# Mutations at the interface of a nanobody and a PUA-like domain

The target, an rRNA small subunit methyltransferase F RNA-binding PUA-like domain-containing protein from a candidate division WOR-3 bacterium, has the sequence: MVEKILKEIKNRFGIPEEVFTNWKLVLAGDLWIMSDEAYAFPIKNFSRRGIRLVRVYRDGYKLTTAGIQIFGKYATRNVLEISPEQVEDYLEGKDLFMNSSNVENGQVIVKCGDDYLGSGLYVNGKIKNQLPKGRRWY

The starting binder is a nanobody (VHH) of 118 residues: QVQLQESGGGLVQPGGSLRLSCIASGRTYLISAMGWFRQVPGKERTFVSGIDIFEDDTYYVNSVKGRFTISRDRAKNTVYLQMNSLKPEDTAVYYCAAAVLSNMKIYWGQGTQVTVSS

Backbone model:
Amino acid sequence: MVEKILKEIKNRFGIPEEVFTNWKLVLAGDLWIMSDEAYAFPIKNFSRRGIRLVRVYRDGYKLTTAGIQIFGKYATRNVLEISPEQVEDYLEGKDLFMNSSNVENGQVIVKCGDDYLGSGLYVNGKIKNQLPKGRRWY
Amino acid sequence: QVQLQESGGGLVQPGGSLRLSCIASGRTYLISAMGWFRQVPGKERTFVSGIDIFEDDTYYVNSVKGRFTISRDRAKNTVYLQMNSLKPEDTAVYYCAAAVLSNMKIYWGQGTQVTVSS
Repeated sequence: MVEKILKEIKNRFGIPEEVFTNWKLVLAGDLWIMSDEAYAFPIKNFSRRGIRLVRVYRDGYKLTTAGIQIFGKYATRNVLEISPEQVEDYLEGKDLFMNSSNVENGQVIVKCGDDYLGSGLYVNGKIKNQLPKGRRWY
Repeated sequence: QVQLQESGGGLVQPGGSLRLSCIASGRTYLISAMGWFRQVPGKERTFVSGIDIFEDDTYYVNSVKGRFTISRDRAKNTVYLQMNSLKPEDTAVYYCAAAVLSNMKIYWGQGTQVTVSS
């Protein structure tokens, strides 16, 4: 079942399945990163439960903001660049308005330069902010 | 890159309280978690408390549960460690840490000394 989830992420964002091979992934409702076997990164020192990578719904999968921050750099599709001026609005949880023909309706990865910030929902020129309101810096 | 600045350490008697602060600057929107570690001379740095920025979950080593409370102020990019009922074994240099998942790095502050002694 993990392979099905990773294939769906590849289909949506172009993230190759092989980027996950050095990570300990656990399906427990959602798909979680429990450890980094390649770097021995101490995820458990900051979170007992690991890091949620993919939310699993009855009818789909959603890459989390944490997943985007780790793996968004490998994405080749449905990645939306925002300007430095828009970053503050995004981090404050505001929706963004932009016309883009490079993305499909649905979840998009939001980035500015080399910084992969989080999730958005693109619908015909509008990006609905998907940062959790309680997790925003502002 | 992320920079961290601690403050709030000092000398306190057993049973006393201190509040540590850690201000983050730079690309703070890349931080996925923040926390506190402590180090006694000649020993490795050990985890004390952490907060997951996205899930807002808090975590504590067993020896400080019920005595220490981690919290944050989003508007100030600041994380706090409220330390109550301090014991001599809490004496250490306390380091703020920030985890950045995009580059798999932990960024550290300079450390602040906490000394619990009568």

Numbering runs sequentially along each chain and follows no antibody scheme. Every structure and outcome here is computed, and none rests on a binding measurement.

The site combines charged and hydrophobic surfaces. In the starting model, the binder's CDR1 lies against target Q69, L91, D115 and L117, while CDR2 meets target R52, T65 and Q69. CDR3 covers a nonpolar patch that includes target W23, Y39, F41, I51 and I70. Binder framework residues R72 and R74 hydrogen-bond to the backbone of target G134 and K133, respectively. Each candidate is built from the best design so far and compared with it.

## The CDR loops across the site

The first candidate, D52->L/D56->E, changes two CDR2 aspartates, neither in steady contact with the target. It ranks lower than the starting design. L52 finds no partner, and E56 only grazes target G134. The contacts do not explain the decline.

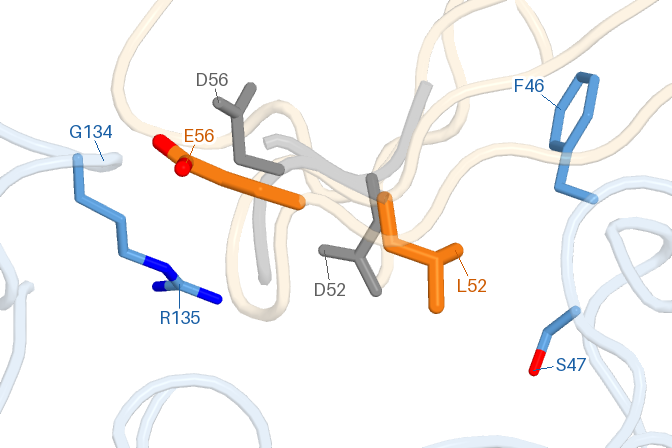
Binder mutations D52->L/D56->E near target F46, S47, G134 and R135, with old side chains in gray, new ones in orange and target residues in blue. Each close-up shows one of several predicted models, with close polar atoms joined by dashes; the discussion ignores those that don't recur across predictions.

R27->N/Y29->E alters CDR1. Binder R27 forms a salt bridge with target D115, while Y29 packs against L91, D115 and L117, hydrogen-bonds to D115 and makes a backbone hydrogen bond with Q69. Predicted affinity decreases sharply, and the model cannot place the binder reliably. A likely reason is that the pair removes a positive charge and an aromatic ring while bringing an acid close to target D115.

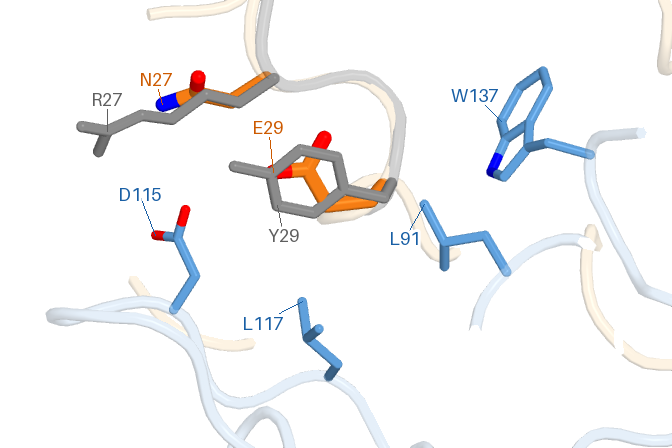
R27->N/Y29->E superimposed on the earlier pose, with target L91, D115, L117 and W137.

In T28->N/I31->R, the original threonine brushes target W137 and the isoleucine has no stable contact. This candidate ranks far lower, with no dependable binding geometry. So little contact is at stake that the cause is unclear, although an arginine might be unwelcome near target R135 and R136.

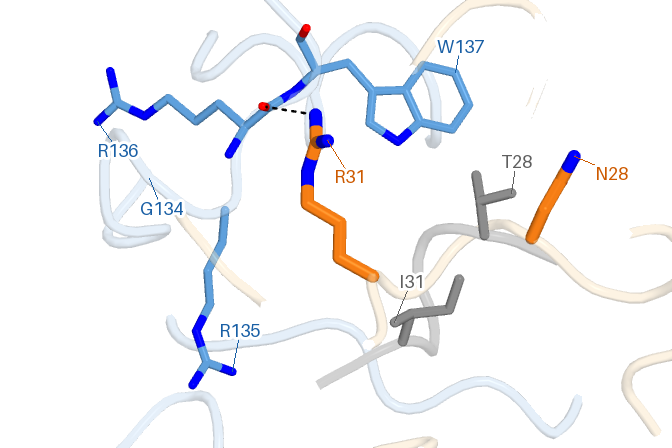
T28->N/I31->R beside target G134, R135, R136 and W137.

E55->D/M104->L shortens two side chains: binder E55, which pairs with target R52, and M104, which rests on target W23 and Y39. Predicted binding is reduced. D55 makes no lasting contact, and L104 keeps W23 but loses Y39. Both mutations preserve chemical character, so reach and shape probably matter, though their effects cannot be separated.

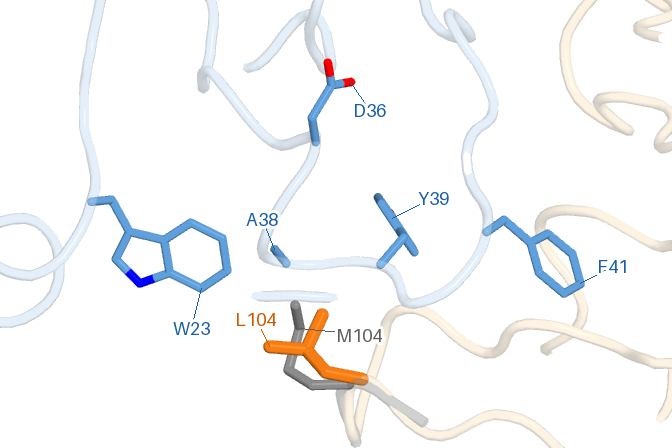
M104->L with target W23, D36, A38, Y39 and F41.

Y29->G/F54->R replaces two aromatic residues, the tyrosine lying against target L91, D115 and L117 and the phenylalanine against T65 and Q69. Predicted affinity decreases greatly, and the binder's position becomes uncertain. Glycine cannot supply the tyrosine's packing, and R54 would add positive charge near target R52 and R135. Either could be responsible.

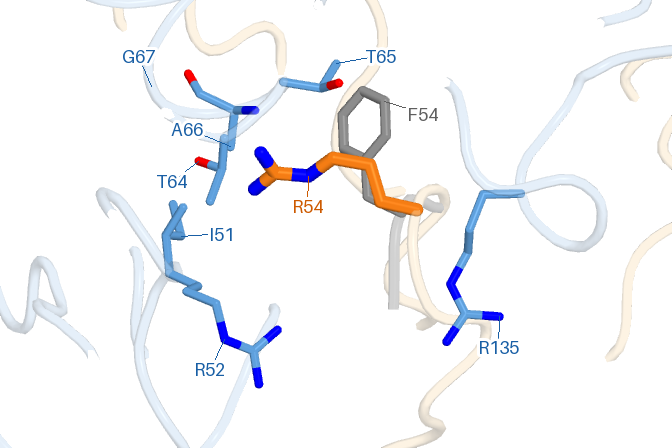
F54->R overlaid on the earlier pose, among target I51, R52, T64, T65, A66, G67 and R135.

The next candidate is S32->R/D56->N. Binder S32 lightly touches target Q69, and D56 has no regular partner. The result ranks much lower and yields no trustworthy complex. Adding a base and removing an acid may be a poor match for this arginine-rich surface, and R32 may also be too bulky.

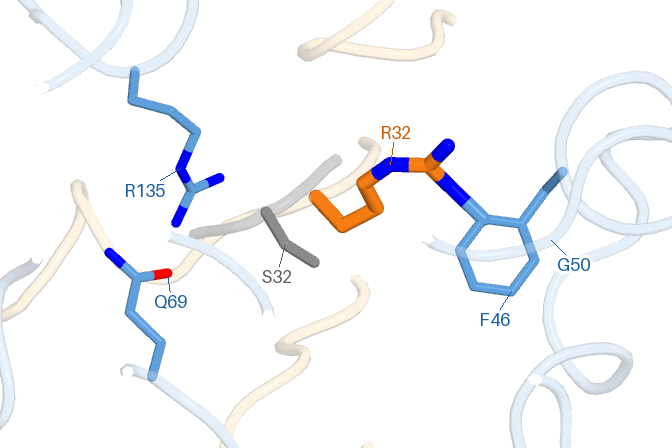
S32->R near target F46, G50, Q69 and R135.

E55->K/A97->L reverses the charge that pairs with target R52 and enlarges a CDR3 alanine that makes no steady contact. Predicted binding is reduced. K55 has no partner, although L97 reaches target P42 and binder Y59 gains a hydrogen bond to the backbone of target F46. These gains apparently fail to offset the salt bridge, which the shorter aspartate also lost.

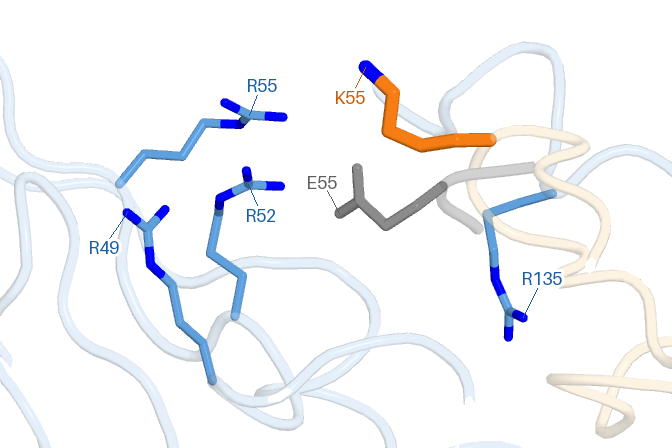
E55->K with target R49, R52, R55 and R135.

R27->H/D57->G changes the arginine paired with target D115 and a CDR2 aspartate with no consistent contact. The candidate ranks far lower, and its docking is unresolved. Histidine is shorter than arginine and mostly uncharged, so, like asparagine, it is probably a poor partner for D115. The glycine could also loosen CDR2.

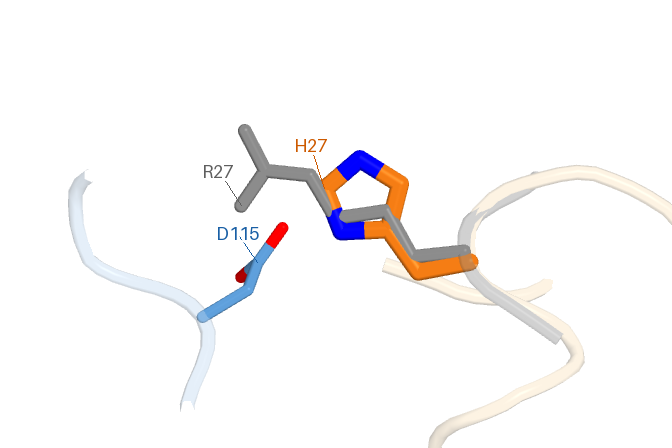
R27->H and target D115.

In L30->R/I53->F, the leucine being replaced packs against target D115, and the isoleucine skims R135. Predicted affinity decreases steeply, with no reliable arrangement of the two proteins. Crowding by the larger side chains or repulsion between binder R30 and target R135 is possible, but the contacts do not decide the matter. The starting design is still the best design so far.

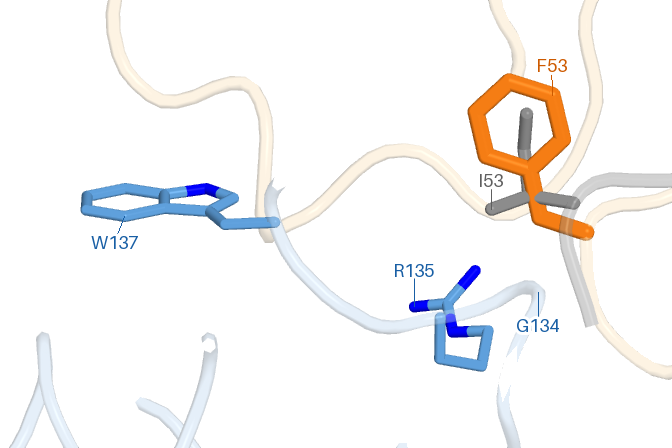
I53->F alongside target G134, R135 and W137.

## CDR2 and the target segment from P132 to R135

F54->D/D56->E replaces the ring lying on target T65 and Q69 and lengthens an aspartate that lacks a steady contact. Predicted binding is improved, and both mutations are carried forward. D54 packs against target R135 and forms a salt bridge with it, E56 brushes K133 and G134, and binder I53 now packs on G134. The new charge pair is the likeliest reason. D56->E also appeared in a lower-ranking candidate, but neither mutation is tested alone.

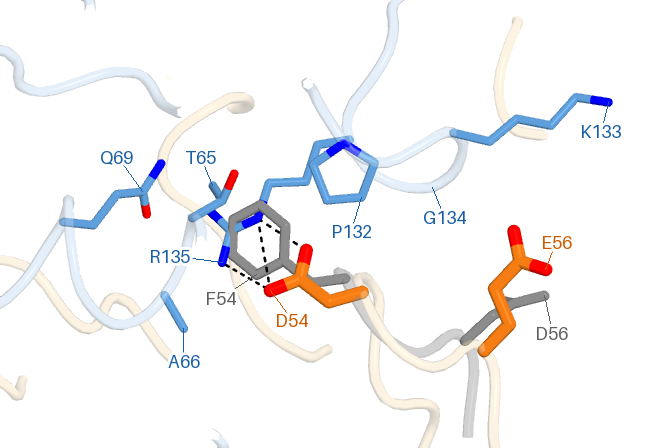
F54->D/D56->E with target T65, A66, Q69, P132, K133, G134 and R135.

L30->I/D54->S alters a leucine that now only grazes target Q69, D115 and R135, together with the aspartate paired with R135. This candidate ranks far lower. S54 packs on target P132 and R135 and hydrogen-bonds to R135, while I30 stays marginal. Binder I31 gains a backbone hydrogen bond to R135, S32 bonds to Q69, and L101 reaches target I43, but the backbone bond from Y29 to Q69 disappears. Neutral hydrogen bonds seem not to replace the salt bridge, though the branched I30 may share the blame.

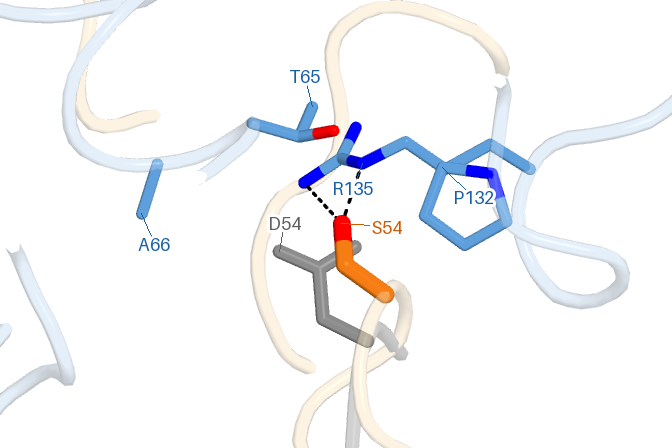
D54->S near target T65, A66, P132 and R135.

I51->V/D54->G trims binder I51, which has no stable target contact, and removes the side chain paired with target R135. Predicted affinity decreases. V51 remains without a partner, and G54 makes only glancing contact with target P132, G134 and R135. Binder E56 takes the place of I53 against G134, and Y29 loses a backbone hydrogen bond to R135. This again suggests a preference for an acid at position 54, although the contacts do not explain why this pair costs less than the serine-containing one.

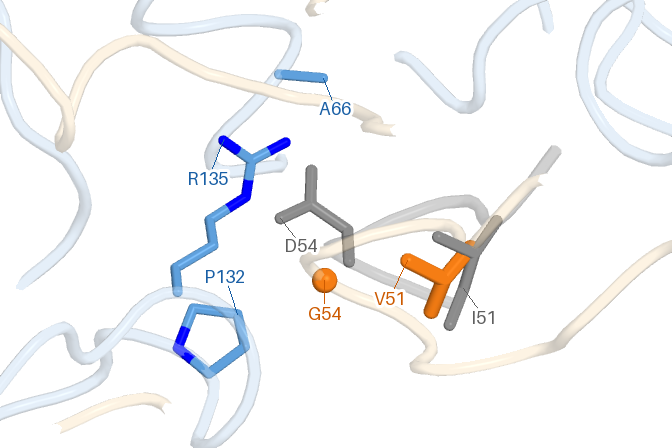
I51->V/D54->G with target A66, P132 and R135.

## The surface around target F41 and F46

A99->T/S102->N changes two small CDR3 residues. In the best design so far, A99 lightly touches target Y39, I43 and F46, and S102 lightly touches Q69 and K73. The candidate ranks higher, and both mutations are kept. T99 packs against target F41 and F46, while N102 stays peripheral, near Q69, D114, D115 and Y116. Binder E55 gains packing on target W32, whereas Y29 loses its packing on D115 and I53 its packing on R135. Threonine plausibly fills the space beside the aromatic rings better than alanine, although N102 may contribute.

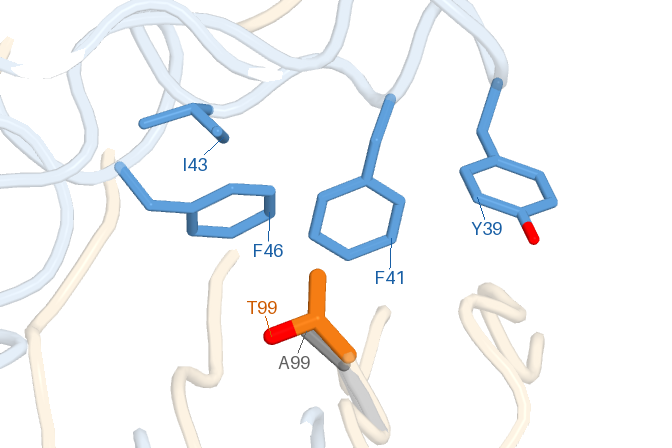
A99->T among target Y39, F41, I43 and F46.

L30->D/Y59->F changes a leucine at the fringe of target Q69 and R135 and a tyrosine lying along F46, S47 and R48. Predicted binding is essentially unchanged, and the mutations are not adopted. D30 makes the same faint contacts, and F59 packs as the tyrosine does. Unless the effects cancel, neither the leucine nor the tyrosine hydroxyl appears to add much.

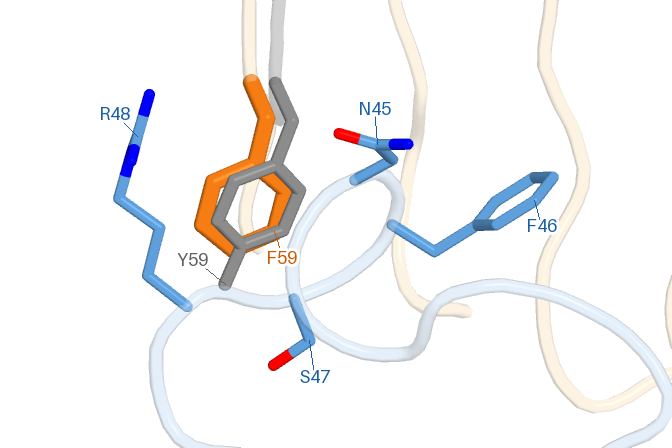
Y59->F beside target N45, F46, S47 and R48.

D57->E/Y59->Q lengthens an aspartate that by now forms a salt bridge with target R49 and replaces the tyrosine on F46, S47 and R48. Predicted affinity increases, making this the best design so far. E57 keeps the salt bridge, and Q59 keeps the packing while adding a hydrogen bond to R48. Position 59 therefore seems not to need a ring. The added bond may explain the gain, but so may a better fit of the longer acid.

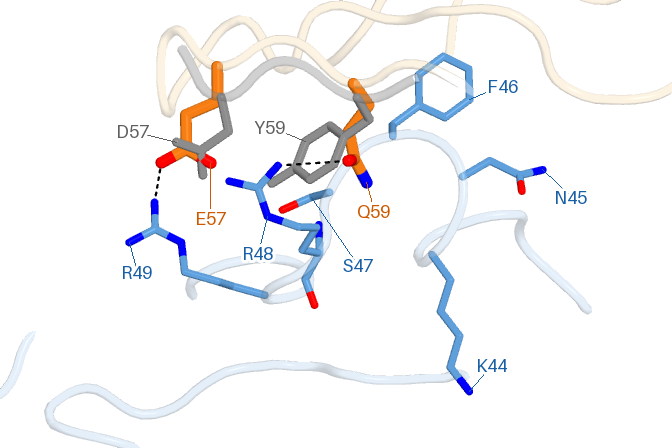
D57->E/Y59->Q along target K44, N45, F46, S47, R48 and R49.

In M34->A/M104->I, binder M34 has only a faint contact with target F46, whereas M104 sits against W23, Y39, F41 and I70. Predicted binding is greatly reduced, and no convincing complex emerges. As with leucine, a branched side chain may fit this aromatic patch less well than flexible methionine. Position 34 usually points into a nanobody's core, so alanine there could also unsettle CDR1.

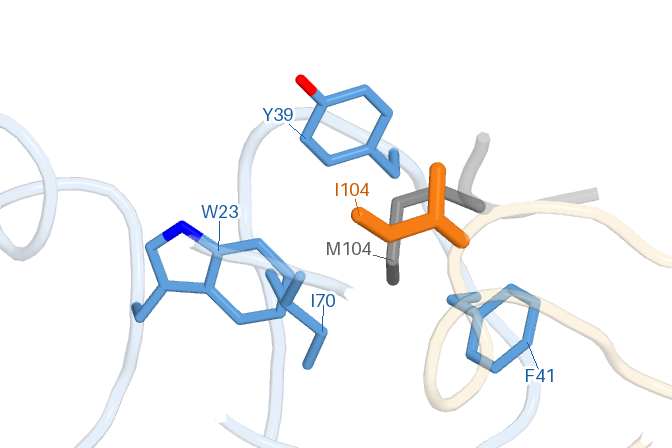
M104->I placed on the earlier pose, with target W23, Y39, F41 and I70.

Y29->P/G35->K changes a glycine that just reaches target F46 and the tyrosine that packs on L91, L117 and W137, hydrogen-bonds to D115 and binds R135 through a backbone hydrogen bond. The candidate ranks much lower. The binder shifts, P29 retains only the backbone bond, and K35 packs on F46. Binder F37, E44 and R45 pick up target I43, P42 and F41, respectively. Meanwhile, binder R27 loses its salt bridge to D115, A33 leaves target F46, and F47 leaves target N45. Losing the ring probably releases CDR1, and the lysine's bulk may help displace the binder.

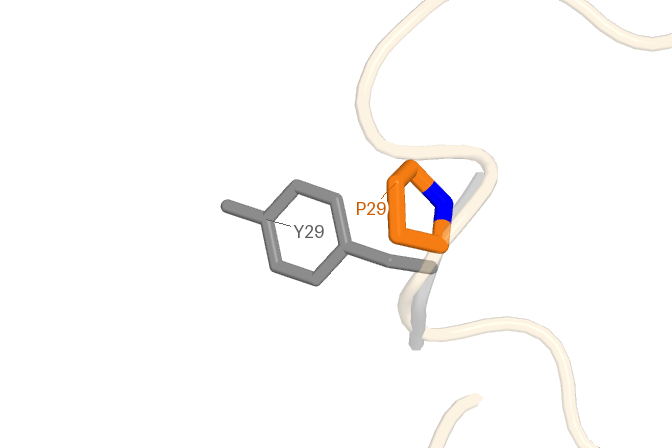
Y29->P with the previous binder superimposed on the new pose, where no target residue is near enough to be drawn.

## The complex as a whole

The best design overall carries F54->D/D56->E/D57->E/Y59->Q/A99->T/S102->N. It ranks far higher than the start, and its interface is predicted with confidence.

Its sequence is: QVQLQESGGGLVQPGGSLRLSCIASGRTYLISAMGWFRQVPGKERTFVSGIDIDEEETQYVNSVKGRFTISRDRAKNTVYLQMNSLKPEDTAVYYCAATVLNNMKIYWGQGTQVTVSS

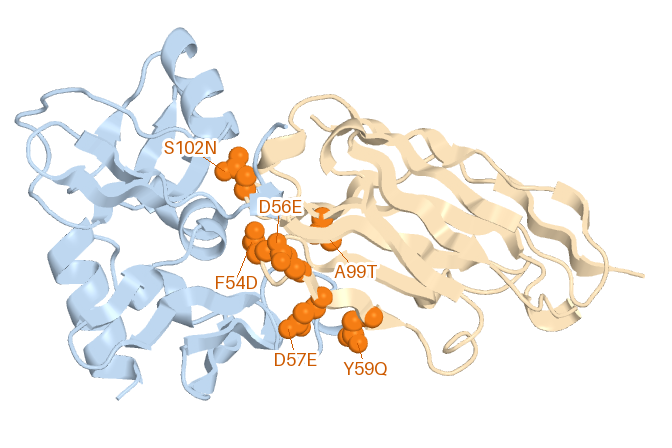
The final complex, with the target in pale blue, the binder in pale orange and side chains that differ from the start as orange spheres.

The predictions favor an acidic CDR2 facing the target's arginines: binder D54 for R135, the long E55 for R49 and R52, and E57 for R49. Beside them, a glutamine at binder position 59 can both pack and hydrogen-bond against target R48. In CDR1, they favor arginine at position 27 for target D115 and tyrosine at position 29 for L91, L117, W137 and D115.

The target's nonpolar patch is modelled as preferring close-fitting side chains: binder T99 on F41 and F46, L101 on F41, I51, A66 and I70, and M104 on W23, Y39, F41 and I70. Binder A33, F37 and F47 also cover target F46, and framework R72 and R74 hold the backbone of G134 and K133, though none of these positions, nor L101, is varied here.

The predictions argue against replacing binder R27 or Y29, removing the acid at 54, shortening or reversing the acid at 55, branching the side chain at 104, and introducing arginine or lysine into CDR1 or CDR2. Because every candidate pairs two mutations, these single-position preferences remain inferences.